Client: The target is a heavy metal-binding domain-containing protein from Limosilactobacillus, possibly just one domain of it, and the binder is a nanobody.

Target sequence: MEAVDEITLTTTEKIPENDYRIIGLVFGTATGEEKASAHEQAIKVLRDKAKRVGADVVVAMRFESTSSIVTAYGTAVKIVK

Starting nanobody: QVQLVESGGGLVQAGGSLRLSCAASGSNLSLYAFGWYRQAPGKQRELVAAILKSGSTMYGDFVKGRFTISRGNAKNTVYLQMNSLSVEDTAVYYCAAVLESDYEDQEFYWGQGTQVTVSS

A model of the two together, with the target as the first chain:
């Protein structure tokens, strides 16, 4: 089971931890004939991008879609303890 | 390396409008996504709007159609048109840029911010 270092995604600006440092905008874009699959792919890309920049969480995560393109986006942050 | 300079902030009455500008300088600016963030006193910095190199735009939920992000023809200036402003929009507004690349480390750039104050 790979329940491991998956980046947490939330649609809100707040997380249980009080403090975090803003890294910046991250996004994952996917194309495909089936929108549900494109959403899953966009999230996968988003997580990878967030992980590469050292984020712990992506806050305010949203989707933006056109007819054949889905973008998942949000603000990558690092929790400060 | 990218440099960002915001302008257009100021004092405005509720219901009014402002247009923020972000002048970007650097190489390969067409490869960057741009965004506006804001930070009110005592609050976390939050995304207001973003524009990808494709031209796709994204907005924070609180925007509710009041703001529009756009990019000038030369792609070195990014605008935020803010309409129907309320006191809740009072914040420092920051321009941000990020390189859109699948193969490179992400490079994040921030401007110094411009103050927007909405009076009732």
């Amino acid at each position: 089971m790979e329940a491991v270092d998956e980046i947490t995604l939330t649609t809100t600006e707040k997380i249980p931890e009080n403090d975090y440092r803003i890294i910046g905008l991250v996004f994952g874009t996917a194309t495909g004939e089936e929108k549900a699959s494109a959403h899953e792919q966009a999230i996968k890309v988003l997580r990878d991008k967030a992980k590469r920049v050292g984020a712990d969480v992506v806050v305010a995560m949203r989707f933006e879609s056109t007819s054949s393109i889905v973008t998942a986006y949000g603000t990558a942050v690092k929790i400060v303890k | 390396q990218v440099q960002l300079v915001e302008s257009g902030g100021g004092l405005v009455q509720a219901g009014g409008s402002l247009r923020l500008s972000c002048a970007a300088s650097g190489s390969n600016l067409s490869l960057y996504a741009f965004g506006w963030y804001r930070q009110a006193p005592g609050k976390q910095r939050e995304l207001v709007a973003a524009i990808l190199k494709s031209g796709s735009t994204m907005y924070g939920d609180f925007v509710k159609g009041r703001f529009t992000i756009s990019r000038g023809n030369a792609k070195n200036t990014v605008y935020l048109q803010m309409n129907s402003l309320s006191v809740e929009d009072t914040a420092v507004y920051y321009c941000a840029a990020v390189l859109e690349s699948d193969y490179e480390d992400q490079e994040f750039y921030w401007g110094q911010g411009t103050q927007v104050t909405v009076s009732s």

What is the site like?

Consultant: It lies mostly on the target's strands, with a hydrophobic stretch from Ile22 to Phe27 and a more polar patch of Arg62, Glu64, Thr71, Tyr73 and Thr75. A helix adds Lys49, Arg52 and Val53. The nanobody meets it with all three CDR loops and part of its framework. Numbering is sequential along each chain, not by an antibody scheme. Every structure and effect on binding here is a computed estimate, presumably sensible but never measured.

Client: What does M58K, in CDR2, do in the first trial?

Consultant: It is predicted to weaken binding greatly. The binder's Met58 rests against the target's Glu64, Thr71 and Tyr73, whereas with lysine no reliable bound arrangement emerges. A positive charge is probably costly to bury there, even near a glutamate. The starting design stays.

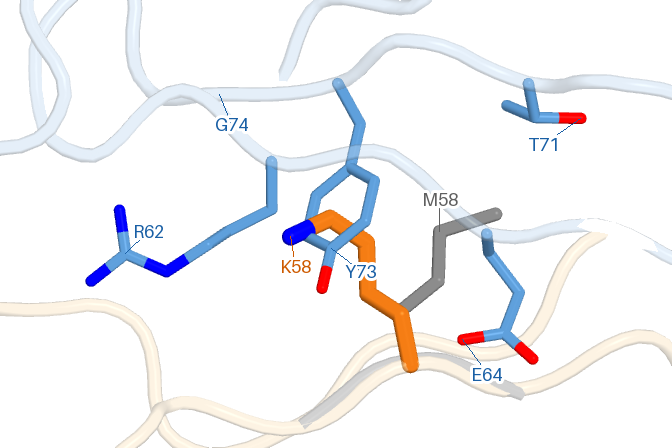
M58K laid onto the earlier pose, with the old side chain gray, the new one orange, and target residues including Glu64, Thr71 and Tyr73 blue. Here and below, any dashes link polar atoms that lie close in one sampled model; the text goes by what most predictions agree on, which may be fewer bonds.

Client: What about Y103Q, in CDR3?

Consultant: That is expected to hurt, so it is dropped. The tyrosine only grazes the target's Arg52, and glutamine only grazes Lys49. A backbone hydrogen bond between binder Glu104 and target Arg52 disappears, but these contacts do not clearly explain the result.

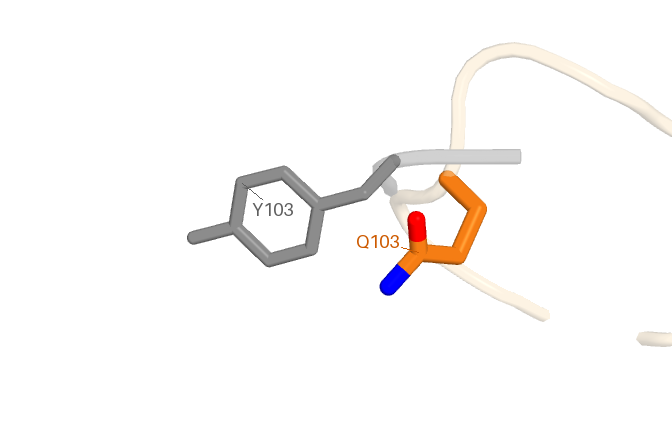
Y103Q, with no target residue near enough to be drawn.

Client: And L52M, in CDR2?

Consultant: Predicted binding is about the same, and leucine stays. Both side chains lie against the target's Phe27, and methionine also reaches Thr71. Either hydrophobic chain seems adequate to cover the ring.

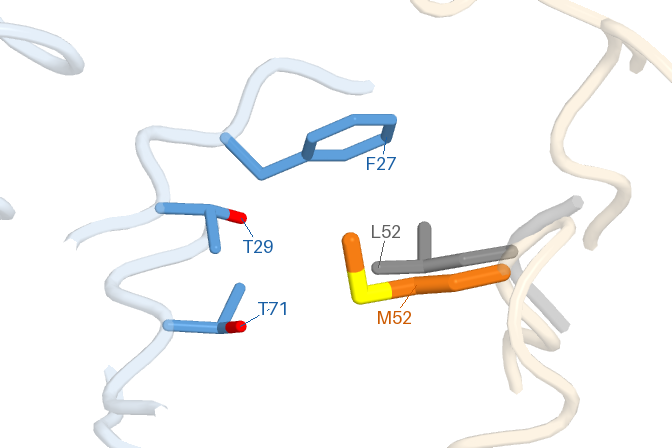
L52M beside target Phe27, Thr29 and Thr71.

Client: How do M58R, S101Q and Q106W fare together?

Consultant: The combination is predicted to weaken binding and is set aside. Arg58 keeps the target's Tyr73 but trades Glu64 and Thr71 for Arg62. In CDR3, Gln101 makes a backbone hydrogen bond with target Lys49, which serine hardly reached, and Trp106 extends from Val53 onto the hydrophobic strand. The nanobody shifts, losing contacts that include its Asp102 salt bridge to Lys49. No single replacement can be blamed.

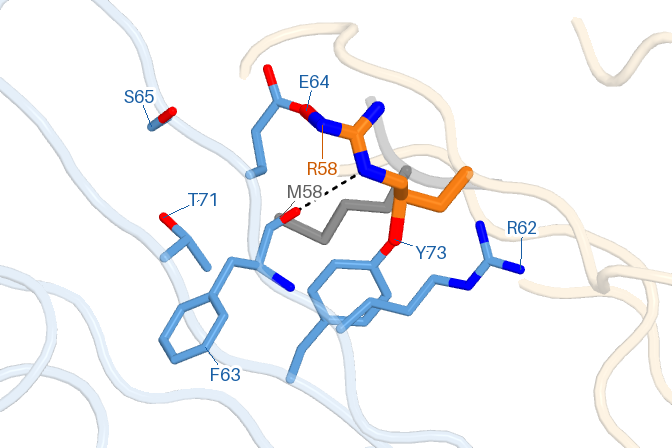
M58R among target residues including Arg62, Glu64, Thr71 and Tyr73.

Client: What does Q106W do alone?

Consultant: It is predicted to strengthen binding, giving the best design so far. Glutamine touched the target's Val53, while tryptophan covers both Val53 and Lys49. Its broad ring plausibly suits the valine and the hydrocarbon stem of the lysine. Binder Leu47 also gains contact with target Leu25, although the Glu104 backbone bond to Arg52 is lost.

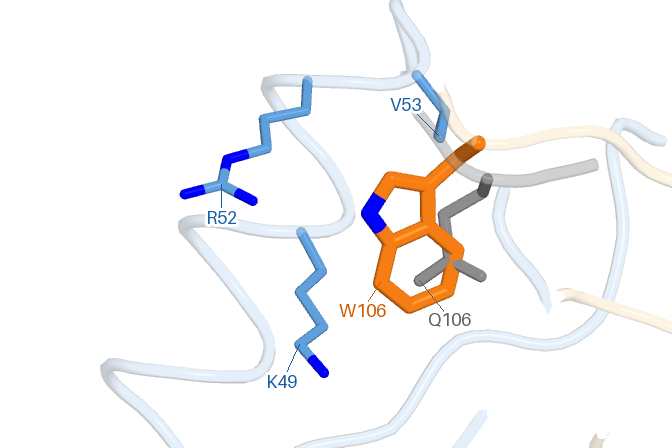
Q106W beside target Lys49, Arg52 and Val53.

Client: Suppose that design takes L52M and K53R in CDR2, along with W106Q.

Consultant: Weaker binding is expected, so none is kept. Met52 still meets the target's Phe27, and binder position 53 has no lasting contact either way. Gln106 still reaches Lys49 and Val53, but hydrogen bonds from binder Tyr37 to Leu25 and from Asp102 to Arg52 go. Losing tryptophan is the likeliest cause, given its effect alone.

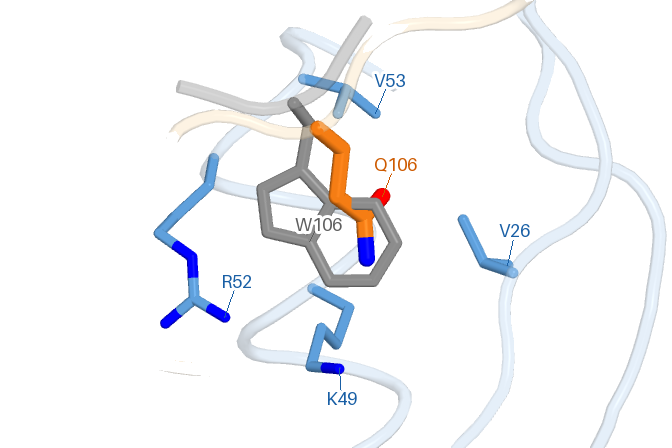
W106Q beside target Val26, Lys49, Arg52 and Val53.

Client: What happens with A33F, in CDR1?

Consultant: It is expected to hurt badly. The binder's Ala33 sits against the target's Phe27, and with phenylalanine the complex cannot be placed with confidence. There is probably room for a methyl group but not a second ring, and alanine stays.

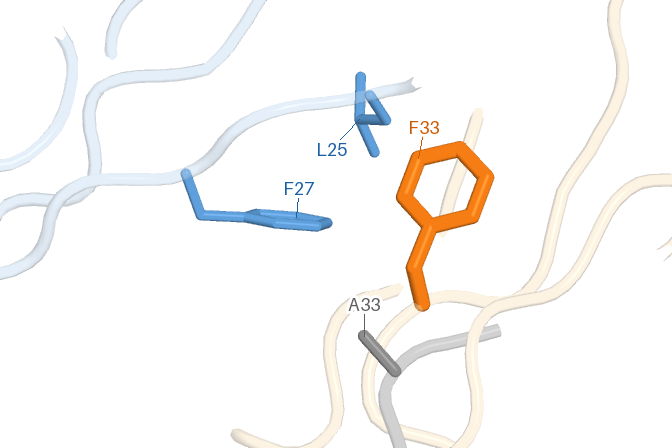
A33F beside target Leu25 and Phe27.

Client: How about L52M with E100Y and F108V, both in CDR3?

Consultant: Predicted binding falls sharply, and the set is discarded. Binder Leu52 and Glu100 both touched the target's Phe27, while Phe108 covered Ile23, Gly24 and Val53. The variant has no dependable pose. Valine may be too short to span that patch, but this trial cannot separate the replacements.

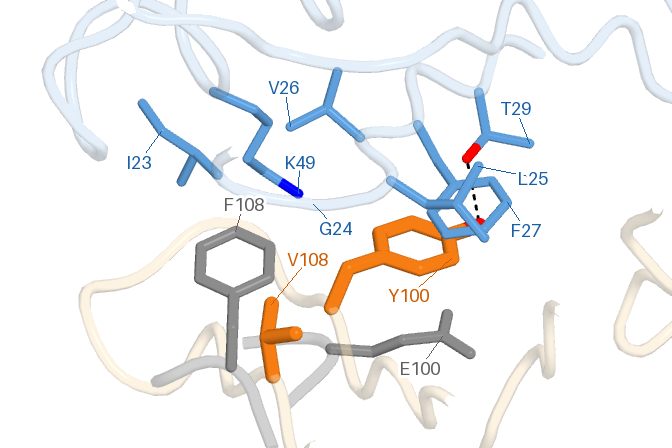
F108V and E100Y with target residues including Ile23, Gly24, Phe27 and Lys49.

Client: And L52M, M58K and F108N?

Consultant: These too are predicted to weaken binding greatly and are not kept. No convincing complex forms in the prediction. Lysine was already damaging alone, and asparagine puts a small polar group where a ring covered the target's Ile23, Gly24 and Val53, so both may contribute.

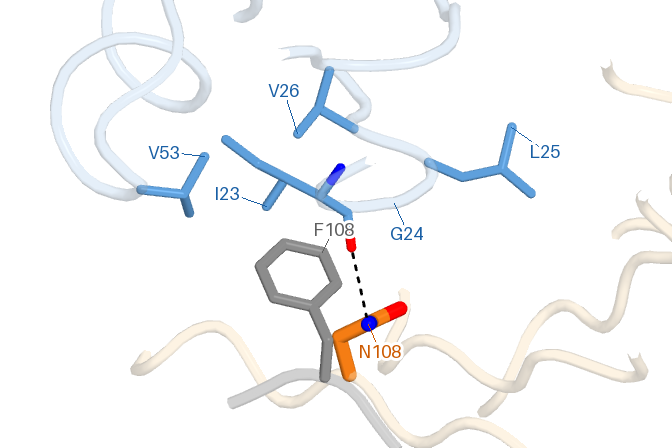
F108N beside target Ile23 through Val26 and Val53.

Client: What if L52M comes with W106L and F108V?

Consultant: That is expected to do a lot of harm, so the design is unchanged. The binder's two rings lay on either the target's helix or its neighboring strand, sharing Val53, and the variant finds no settled position. All the new residues are hydrophobic, which suggests that size and shape matter as well as greasiness.

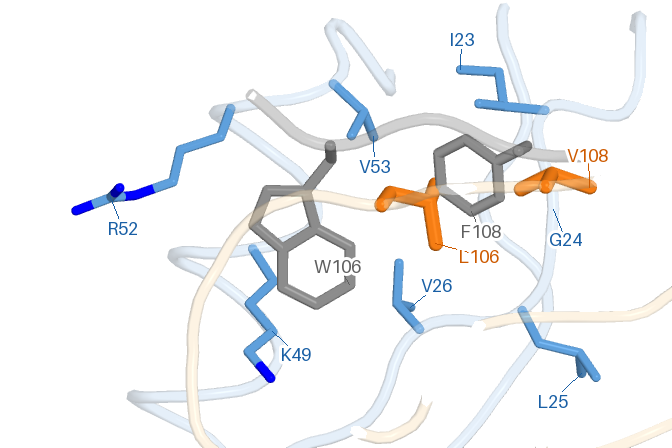
W106L and F108V with target residues including Ile23, Gly24, Lys49 and Val53.

Client: What does V98Y do, at the start of CDR3?

Consultant: It is predicted to weaken binding, and valine stays. Valine only brushes the target's Leu25 and Phe27. Tyrosine presses on Phe27, but binder Met58 loses Thr71 and Trp110 loses Ile22. The added bulk may lever other parts of the interface apart.

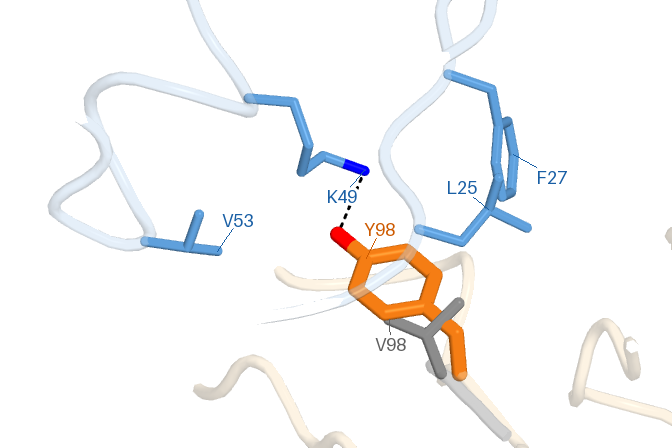
V98Y beside target Leu25, Phe27, Lys49 and Val53.

Client: And M58I?

Consultant: Little change in binding is expected, so methionine remains. Isoleucine holds the target's Tyr73 but gives up Thr71, and CDR3 loses contacts with Arg52 and Val53. An uncharged, hydrophobic group against Tyr73 may be the main requirement here.

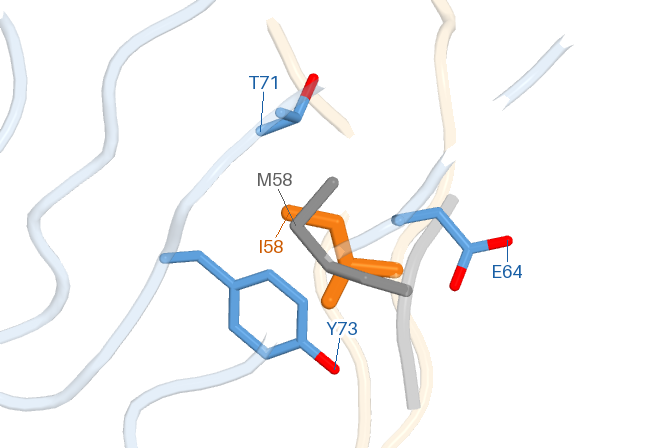
M58I beside target Glu64, Thr71 and Tyr73.

Client: How does F108L fare by itself?

Consultant: A large loss of binding is predicted, and it is rejected. Phenylalanine lay across the target's Ile23, Gly24 and Val53, but leucine yields no trustworthy pose. This isolates position 108 as important. Glycine has no side chain, so a flat ring can probably lie closer to the strand there than a branched chain can.

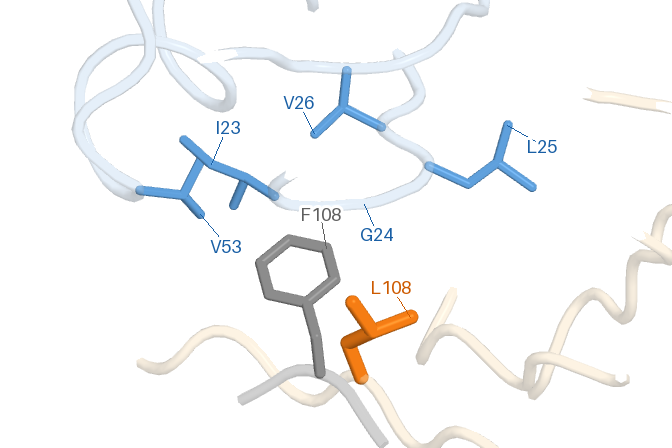
F108L beside target Ile23 through Val26 and Val53.

Client: What about S101H?

Consultant: It is expected to make no real difference and is not carried forward. Serine has no consistent contact in this design, while histidine makes a backbone hydrogen bond with the target's Lys49. An extra hydrogen bond need not bring a net gain, perhaps because it replaces one with water.

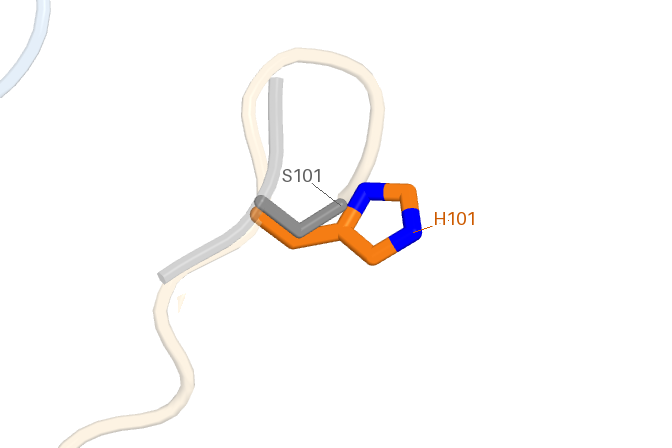
S101H, with no target residue close enough to be shown.

Client: What comes of E100Q, Y103W and W106Q together?

Consultant: They are expected to hurt severely, and all are dropped. Gln100 keeps the target's Phe27, and Trp103 merely skims Lys49. Gln106 leaves Lys49 for Val26 and the Leu25 backbone, retaining Val53. The nanobody moves, pulling its Tyr37 off Leu25 and its Leu47 off Leu25 and Tyr73. Removing Trp106 probably accounts for some of the loss.

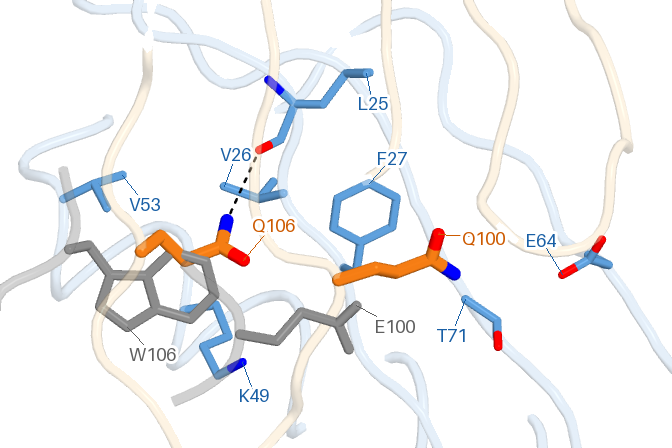
W106Q and E100Q with target residues including Leu25, Val26, Phe27 and Val53.

Client: And M58F, Y103D and F108Y?

Consultant: This set is expected to help, and all three enter the best design so far. Phe58 keeps the target's Thr71 and Tyr73 and adds Glu64. Asp103 lightly touches Arg52, a plausible charge match, where tyrosine had no stable contact. Tyr108 preserves the ring's packing and adds Leu25, including a hydrogen bond to its backbone, although binder Leu47 loses that residue. Each makes chemical sense, but none can be credited separately.

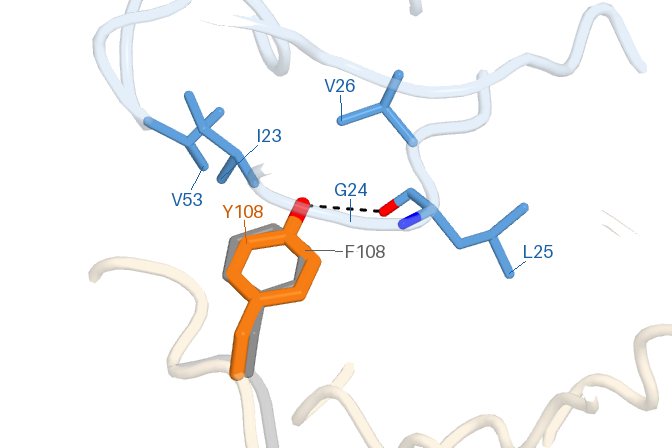
F108Y beside target Ile23 through Val26 and Val53.

Client: What does D105P do, in CDR3?

Consultant: It is predicted to strengthen binding and is kept. Aspartate formed a salt bridge with the target's Arg52, whereas proline nestles against Arg52 and Val53. Binder Val98 gains Leu25, and Asp102 swaps its salt bridge with Lys49 for a backbone hydrogen bond, while some contact with Tyr73 and Arg62 is lost. Proline may stiffen the loop in a useful shape, and exposed salt bridges are often worth little.

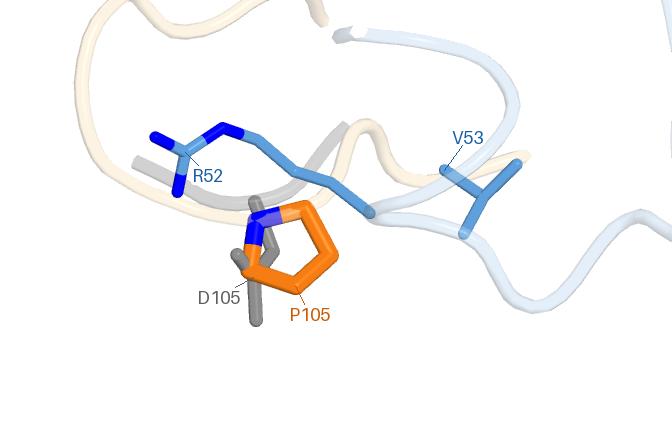
D105P beside target Arg52 and Val53.

Client: How about E100F?

Consultant: Much weaker binding is predicted, so glutamate stays. Both side chains lean on the target's Phe27. Binder Ser101 and Asp102 lose their backbone hydrogen bonds with Lys49, though Tyr59 regains its bond with Tyr73 and Trp106 picks up Val53. The ring may disturb the loop's fit against the helix, but the contacts hardly explain so large a drop.

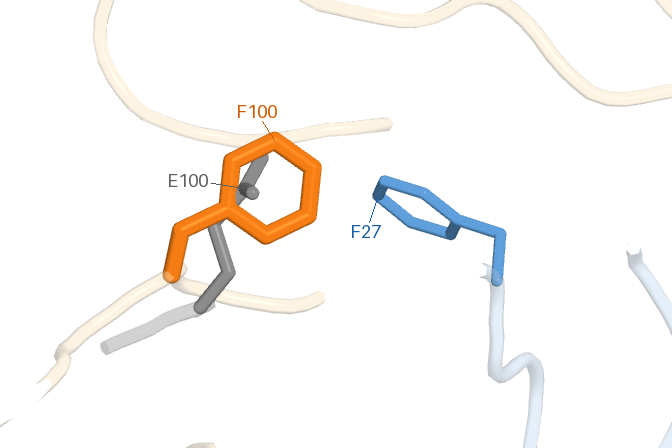
E100F beside target Phe27.

Client: Which design is best overall?

Consultant: The one carrying M58F, Y103D, D105P, Q106W and F108Y. It is predicted to bind far better than the start, with a confidently modelled interface.

Final nanobody: QVQLVESGGGLVQAGGSLRLSCAASGSNLSLYAFGWYRQAPGKQRELVAAILKSGSTFYGDFVKGRFTISRGNAKNTVYLQMNSLSVEDTAVYYCAAVLESDDEPWEYYWGQGTQVTVSS

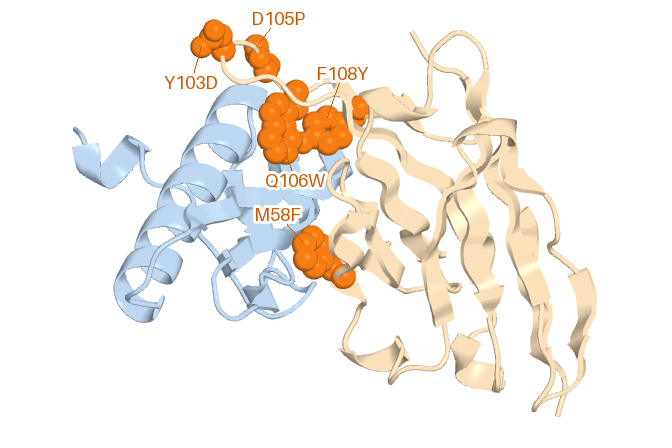
The whole final complex, with the target pale blue, the binder pale orange and side chains that differ from the start as orange spheres.

Client: So what does this target want from a binder?

Consultant: The predictions favor a CDR3 that lays rings over the target's hydrophobic strand and adjacent helix. That means phenylalanine or tyrosine at binder position 108, over Ile23, Gly24 and Val53. It also means tryptophan at 106, which ends up against Val26, Phe27 and Lys49, and proline at 105, against Arg52 and Val53. In CDR2, position 58 suits a hydrophobic side chain on the target's Tyr73, and 52 takes leucine or methionine on Phe27. The binder's framework residues Tyr37, Leu47, Asp61 and Trp110 support the interface, though no trial varies them.

The predictions argue against smaller, nonaromatic residues at 108, a positive charge at 58, and bulky rings at 33, 98 or 100. Around the target's Phe27, they favor keeping the binder's alanine, valine and glutamate.